Designing a minibinder against the RNase YbeY

An aspartate is the most distinctive residue of this site, a negative charge on a helix beside a run of greasy side chains. The target is the rRNA maturation RNase YbeY from the Microgenomates group, possibly a single domain of it.

Target sequence: MVKYKTGDVGGRVFEVWLGDEKEMRELGKKWMKDDEFHEVISFPLDEIGPGPDGVWRLGDVVIYKRAKNRDFFIVHGIEHLLGRHHD

Starting binder, 91 residues: SFSREEIREMFMELLQLILDGEGSNEELEERAREIASAAIRNNLRYLLAAFMGFFSFEIEDSDEEQAERFRRILAIFDKVYYRSREEEEEQ

Folding the sequences together gives this model.
Amino acid sequence: MVKYKTGDVGGRVFEVWLGDEKEMRELGKKWMKDDEFHEVISFPLDEIGPGPDGVWRLGDVVIYKRAKNRDFFIVHGIEHLLGRHHD
Amino acid sequence: SFSREEIREMFMELLQLILDGEGSNEELEERAREIASAAIRNNLRYLLAAFMGFFSFEIEDSDEEQAERFRRILAIFDKVYYRSREEEEEQ
Repeated sequence: MVKYKTGDVGGRVFEVWLGDEKEMRELGKKWMKDDEFHEVISFPLDEIGPGPDGVWRLGDVVIYKRAKNRDFFIVHGIEHLLGRHHD
Repeated sequence: SFSREEIREMFMELLQLILDGEGSNEELEERAREIASAAIRNNLRYLLAAFMGFFSFEIEDSDEEQAERFRRILAIFDKVYYRSREEEEEQ
């Protein structure tokens, strides 16, 4: 799995990673608890402040490396990182 | 009023215009204000935050002309987002 990019929302950092089909299926089984192929999976963190390295993290978004609608999936992934306060 | 899906679609449309090098600065900025206002009015401020987050990394990937377009729009989103947060905290 390869780190693709880092972004932030108001100084809270998120990372975007690219996974191959095997990696996406393994993540789907472990975290989504299904056998479906997910082109995006989000891992929100419950951080209320900076971590040990001084960085305040939102979490990670993992995108299938061959996804055609990458920009859409990234936006959707960020929504999930932020949506923990609404649901 | 707009649904979450409609606001997201407005954002994706704006994004495509920027990526294609289309639209005047005034048109793009007006669209940005409409998106941000719709998000706030419909209690979807977190969606506006997601759009801001997306632009933060696109700026790094863009040539200077496109980066400047993203920065102009991000400034509008930031202004509306933080103004909305201040107003909520005062109530």

The aspartate is the target's D71. Its helix continues through I74, V75, I78 and E79, and nearby strands carry K5, T6, D8 and F14. Substitutions are always in the binder, and each candidate is built from and compared with the incumbent, the best design so far. All structures and effects here come from computer prediction, and none is measured.

The first candidate carries M52Y, F54A and S56R. M52 grazes the target's D8, F54 rests on D71, I74 and V75, and S56 hydrogen-bonds to the backbone of D8. Set against the incumbent, the variant is predicted to bind far more weakly. No reliable complex emerges. Losing the ring at 54 may uncover a greasy patch, though the other substitutions could share the blame.

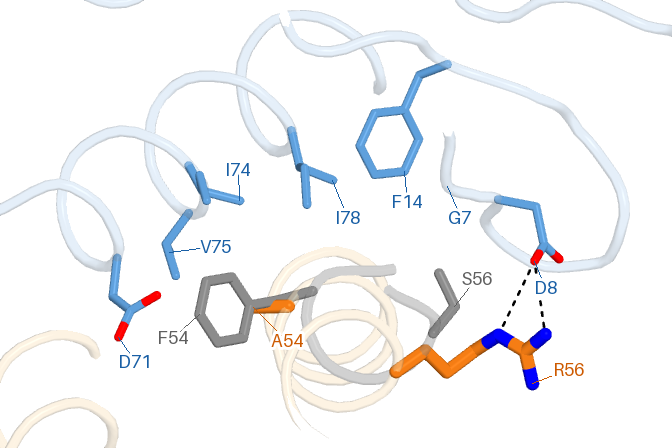
F54A and S56R near the target's D8, D71, I74 and V75, with old side chains gray, new ones orange and target residues blue. Here and below, any dashes link polar atoms that lie close in one sampled model; the text counts only contacts that most of the models share.

Next come L19W, A49P and F54Y. L19 brushes the target's D71, A49 brushes V9 and L82, and F54 covers D71, I74 and V75. As a result of these substitutions, predicted affinity decreases. The binder's placement is again uncertain. Proline is a natural suspect, since it lacks the backbone NH that would help hold the binder's third helix together.

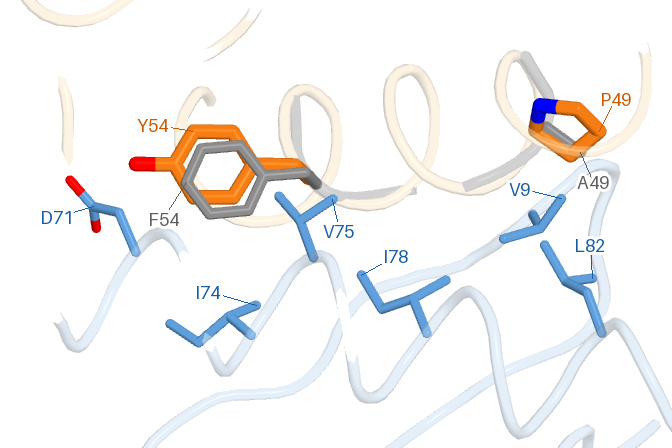
F54Y and A49P with the target's V9, D71, I74, V75 and L82.

E58K stands alone. E58, on the third helix, lies close to the target's D71, acid beside acid. Introduced into the binder, it improves the predicted affinity, and the variant becomes the incumbent. K58 forms a salt bridge with D71, so the likely reason is that repulsion has become attraction. The binder's F57 also reaches Y4, T6 and V16, while S56 loses its backbone bond to D8.

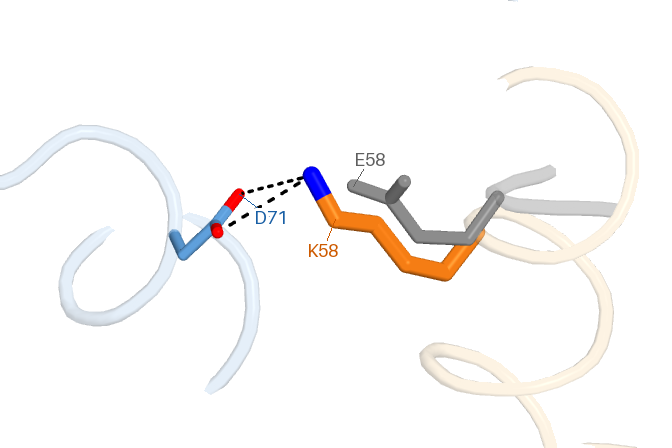
E58K beside the target's D71.

F2Y alters a loop residue that has no lasting contact with the target. For this variant, the modelled interface binds about as well as before. Y2 is no more engaged, so its hydroxyl presumably finds no partner. The incumbent stays.

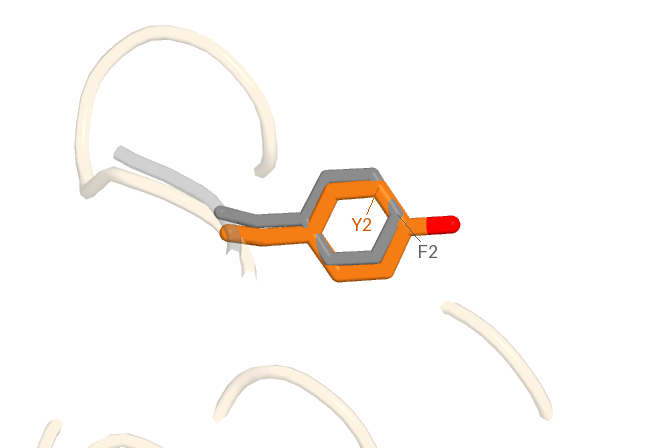
F2Y, with no target residue close enough to draw.

A50M, F51W and F57L all lie on the third helix. A50 sits against the target's I78 and E79, F51 against V75, and F57 across Y4, K5, T6, F14, V16 and I74. The variant is predicted to bind far more weakly than the incumbent. It has no dependable placement. Larger side chains at 50 and 51 may push the helices apart.

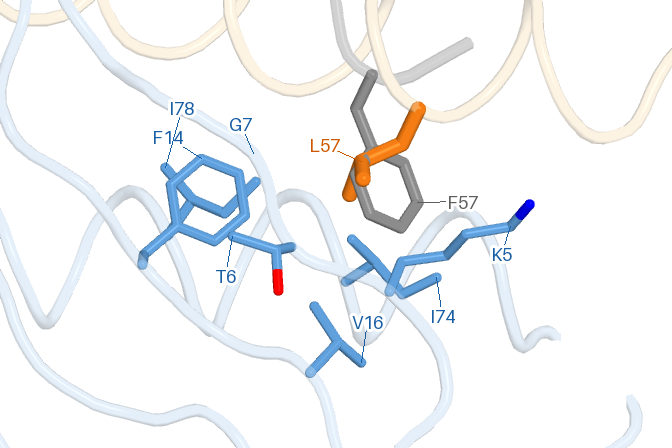
F57L among the target's K5, T6, F14, V16 and I74.

Another candidate combines F11W, D61R and Y81F. F11 leans on the target's V75, D61 makes a salt bridge with K5, and Y81 skims R12. As a result, computed affinity decreases sharply. The complex cannot be modelled with confidence. Arginine would put a positive charge beside K5, and tryptophan may crowd V75.

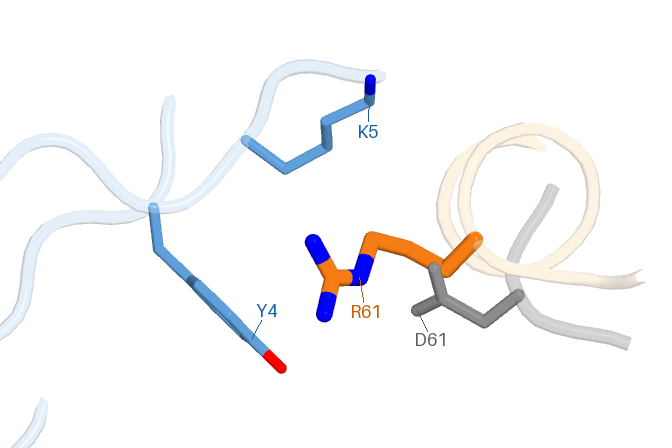
D61R near the target's Y4 and K5.

Now take F51L, G53H and D61F. F51 contacts the target's V75, G53 lightly meets D8, V9, F14 and I78, and D61 pairs with K5. Introduced together, they severely compromise the predicted affinity. No trustworthy arrangement is found. A glycine with so many close neighbours may have no room for a side chain, although the smaller residue at 51 and the lost acid could also matter.

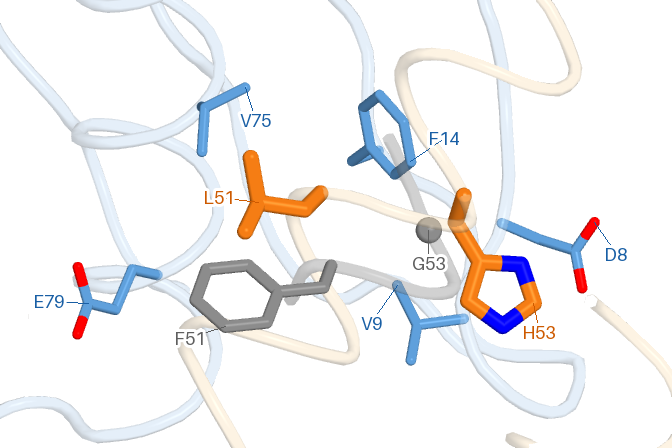
G53H and F51L with the target's D8, V9, F14 and V75.

The next candidate joins Y46Q, F57L and E60Q. Y46 lies on the target's L82 and G83, F57 spans the strands and I74, and E60 grazes K5. For this variant, the interface is predicted to bind far better, and all three are carried forward. Q46 keeps L82, L57 keeps K5, F14 and V16, and Q60 hydrogen-bonds to the backbone of T6. S56 regains its bond to D8, though the binder's R85 now sits near the target's like-charged R12.

The smaller leucine may let the helix settle against the strands, and glutamine, unlike glutamate, can donate a hydrogen bond. No single substitution can take the credit, but the earlier loss involving F57L now seems more likely due to A50M or F51W.

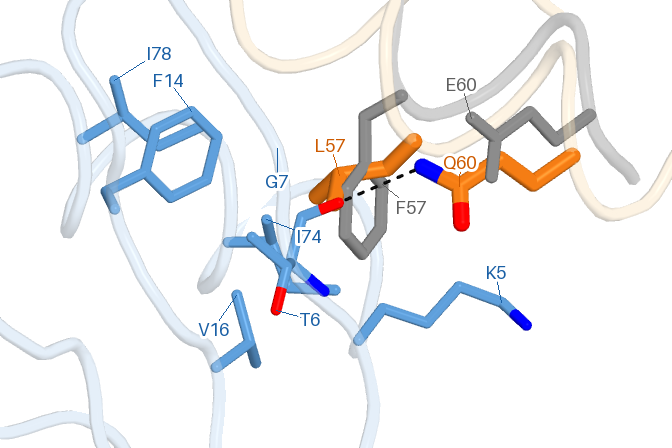
F57L and E60Q with the target's K5, T6, F14 and V16.

M12F, Q16S and E68R follow. M12, on the first helix, only brushes the target's D71 and F72, while Q16 and E68 make no regular contact. Compared with the incumbent, the variant is predicted to bind tighter, and it takes over. F12 nestles against D71, F72 and V75, and L57 gains a backbone hydrogen bond to K5. S16 and R68 remain unengaged, so the ring's broader greasy surface is the likeliest explanation, though it is not tested alone.

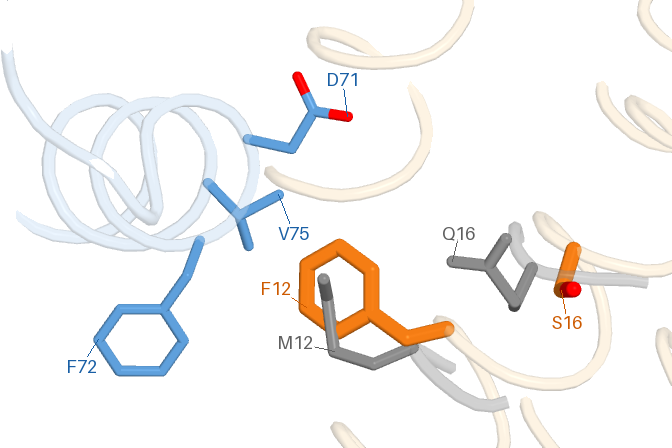
M12F and Q16S with the target's D71, F72 and V75.

N43G changes a loop residue with no stable hold on the target. With this substitution, predicted affinity holds roughly level. G43 has no partner either, and the loop apparently tolerates the added flexibility. The incumbent is kept.

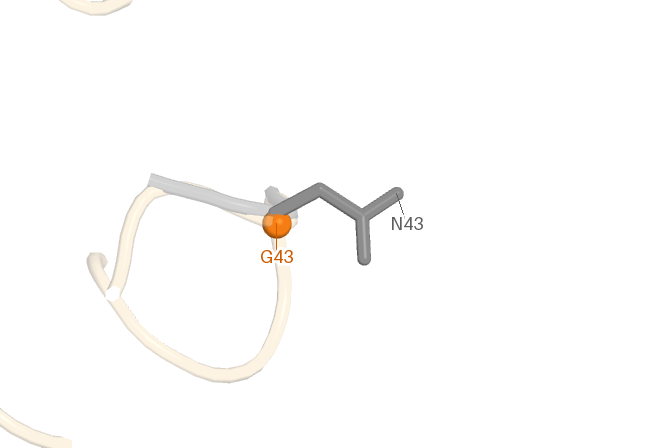
N43G, with no target residue within drawing range.

Consider R45D, L47A and L57V. R45 has no regular partner, L47 rests on the target's E79, and L57 lies on K5 and F14, with its backbone bonded to K5. Introduced into the binder, they roughly conserve the predicted affinity, and the incumbent stays. D45 is idle, A47 only skims E79, and V57 keeps its packing without the backbone bond. The binder's Q60 gains contact with K5 and D61 with Y4, while R8 leaves F72 and Y81 leaves R12. These shifts may cancel.

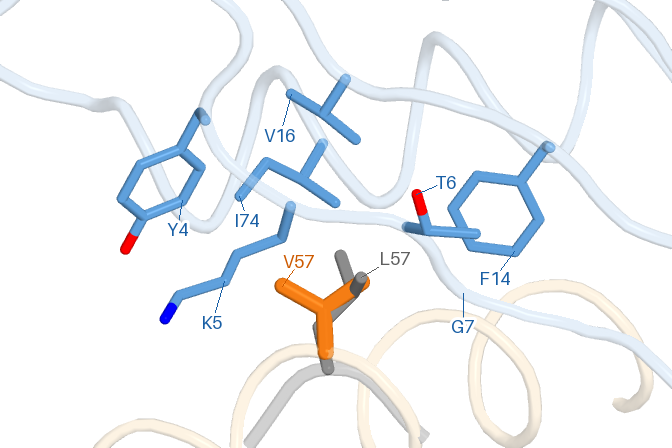
L57V with the target's K5, F14 and V16.

Next are R4H, F11M and E88A. The binder's R4 forms a salt bridge with the target's E79, F11 by now only grazes V75, and E88 has no consistent contact. For this variant, the interface is expected to bind better, making it the incumbent. H4 both hydrogen-bonds to E79 and lies against it, while M11 and A88 stay clear. The binder loses its R8 salt bridge to E79, its Q46 contact with L82 and its Y81 bond to R12. Histidine may fit more snugly, but the contacts do not readily explain the gain.

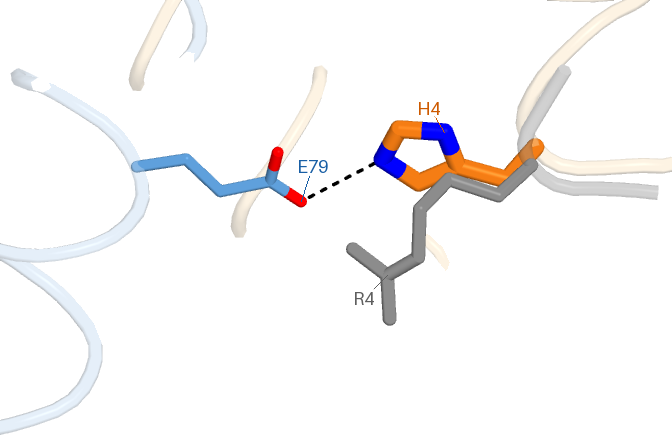
R4H beside the target's E79.

A49L, F54N and Q60E come together. A49 brushes the target's V9 and L82, F54 covers D71, I74 and V75, and Q60 bonds to the T6 backbone. The variant is predicted to bind more weakly than the incumbent. L49 presses against V9 and L82, but N54 no longer reaches D71, and E60 loses T6. A small polar residue on a greasy patch and a missing hydrogen bond probably outweigh the added packing.

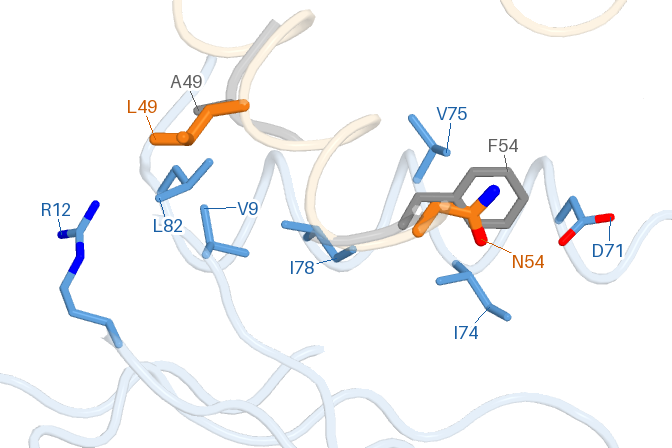
F54N and A49L with the target's V9, D71, I74, V75 and L82.

Then come F12I, F54Y and L57I. F12 lies against the target's D71 and F72, F54 against D71, I74 and V75, and L57 against K5 and F14. As a result of these substitutions, modelled affinity decreases. I12 falls out of contact, and I57 keeps its packing but loses the backbone bond to K5. Y54 adds a hydrogen bond to D71, while the K58 salt bridge disappears. The hydroxyl may be competing with lysine for that aspartate, so a new hydrogen bond need not be a net gain.

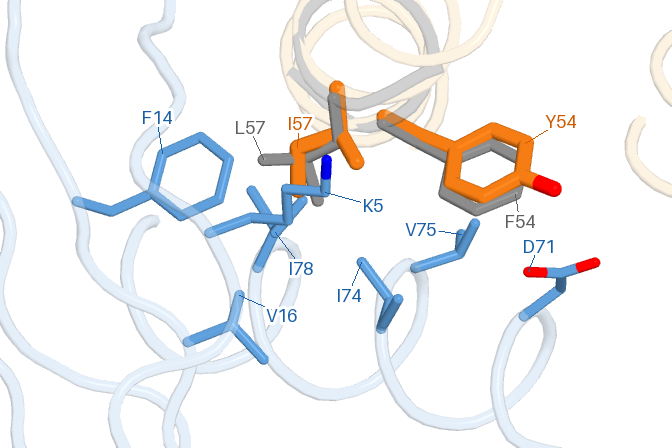
L57I and F54Y with the target's K5, F14, D71, I74 and V75.

Another candidate carries L47I, G53N and F54K. L47 meets the target's E79, G53 sits lightly against D8, V9, F14 and I78, and F54 covers D71, I74 and V75. Introduced together, they leave the predicted affinity badly compromised. No credible complex results. Asparagine may crowd the glycine's space, and lysine at 54, though near D71, would bring charge onto a greasy surface.

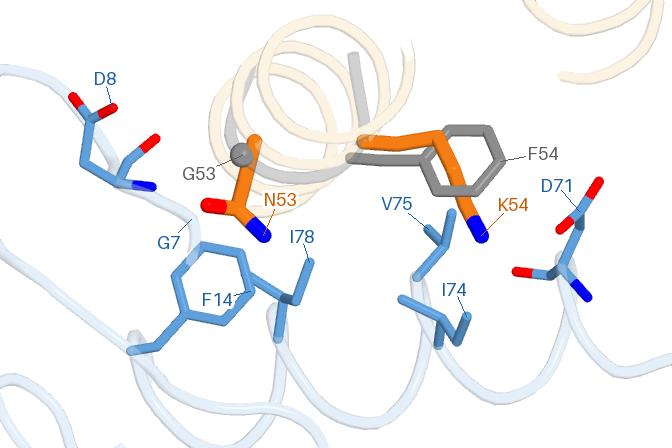
F54K and G53N, laid onto the earlier design's pose, with the target's D8, F14, D71, I74 and V75.

D61S replaces the acid that pairs with the target's K5. For this variant, the interface is predicted to bind no differently, and the incumbent remains. S61 hydrogen-bonds to K5, suggesting that a small polar partner is enough. The earlier losses with arginine and phenylalanine here therefore probably reflect more than a missing salt bridge.

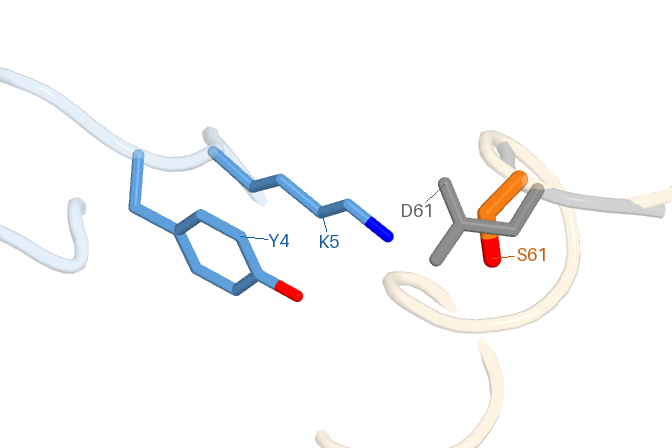
D61S near the target's Y4 and K5.

L47Q replaces the leucine resting on the target's E79. Variant and incumbent are predicted to bind about the same, so the incumbent stays. Q47 only brushes E79 and the binder's F12 leaves F72, but Q46 now contacts E79 and L82 and bonds to the E79 backbone. The neighbouring glutamine seems to compensate.

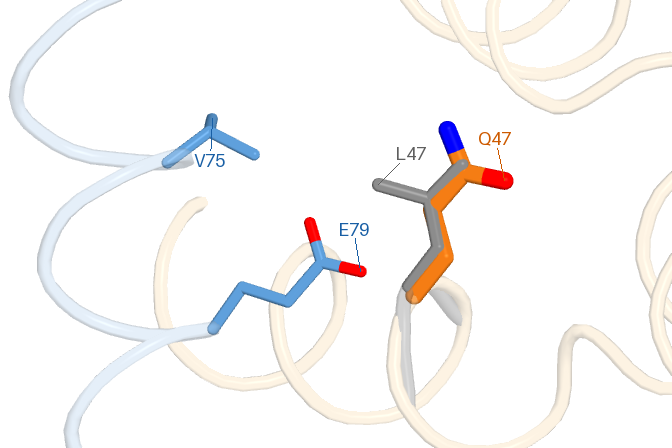
L47Q with the target's V75 and E79.

S56M, L57F and Y81R are next. S56 bonds to the backbone of the target's D8, L57 to the backbone of K5 while touching F14, and Y81 to D87. As a result of these substitutions, computed affinity decreases. M56 and R81 find no regular partners. F57 spreads over Y4 through G7, F14, V16 and I74, but without the backbone bond. Wider contact apparently fails to repay the lost hydrogen bonds.

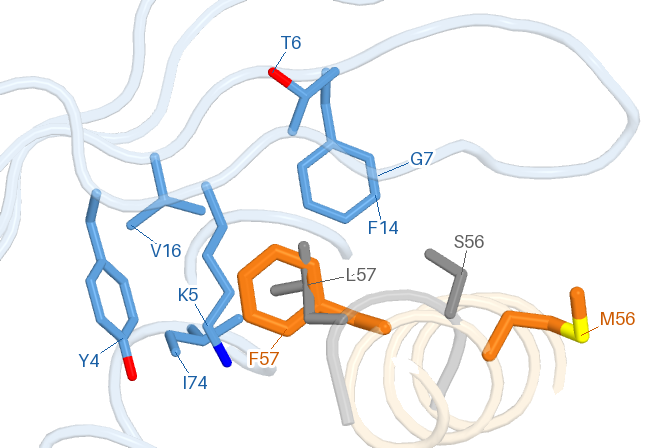
L57F and S56M with the target's K5, T6, G7, F14, V16 and I74.

Consider also R8I, L47Y and L57R. R8 leans on the target's F72, L47 on E79, and L57 on K5 and F14. Introduced into the binder, they greatly compromise the predicted affinity. The binder's position is left unresolved. Arginine at 57 would set a positive charge beside K5 and greasy F14, a plausible cause, though not an isolated one.

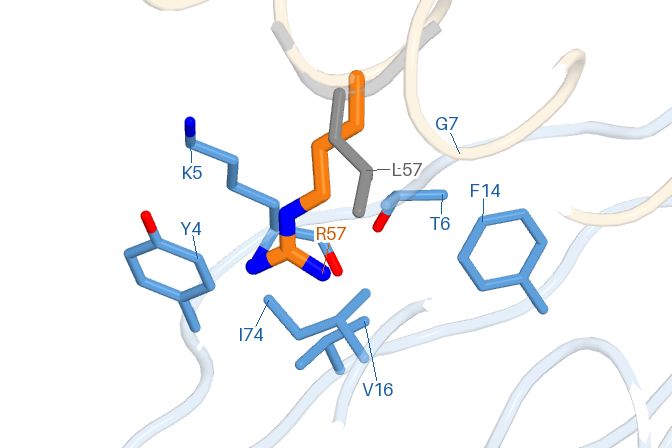
L57R, laid onto the earlier design's pose, with the target's K5, F14, V16 and I74.

The best design overall carries R4H, F11M, M12F, Q16S, Y46Q, F57L, E58K, E60Q, E68R and E88A. It is predicted to bind far better than the starting binder, and its interface is modelled with confidence.

Final sequence: SFSHEEIREMMFELLSLILDGEGSNEELEERAREIASAAIRNNLRQLLAAFMGFFSLKIQDSDEEQARRFRRILAIFDKVYYRSREEAEEQ

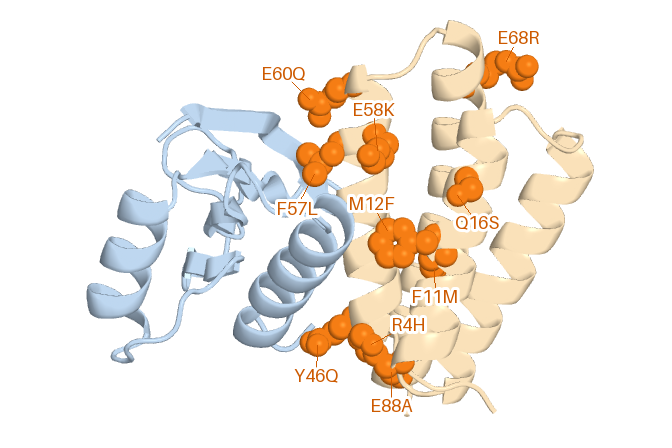
The whole final complex, with the target pale blue, the binder pale orange and side chains that differ from the start as orange spheres.

Along the target's helix, the predictions favor a positive charge at binder position 58 facing D71, the only gain traced to a single substitution. They favor phenylalanines at 12, 51 and 54 over D71, F72, I74 and V75, a small A50 against I78, and glycine at 53, although this evidence comes from combined substitutions. The target's E79 is met by H4 and L47, and position 47 also accepts glutamine.

Along the strands, the predictions favor a medium-sized greasy residue such as leucine at 57 against K5 and F14, with S56 and Q60 bonding to the backbone of D8 and T6. Position 61 can offer K5 either aspartate or serine. They count against an acid at 58 and, less certainly, against added bulk at 50 or 53, proline within the third helix, a small or polar residue at 54, and positive charge facing the target's K5.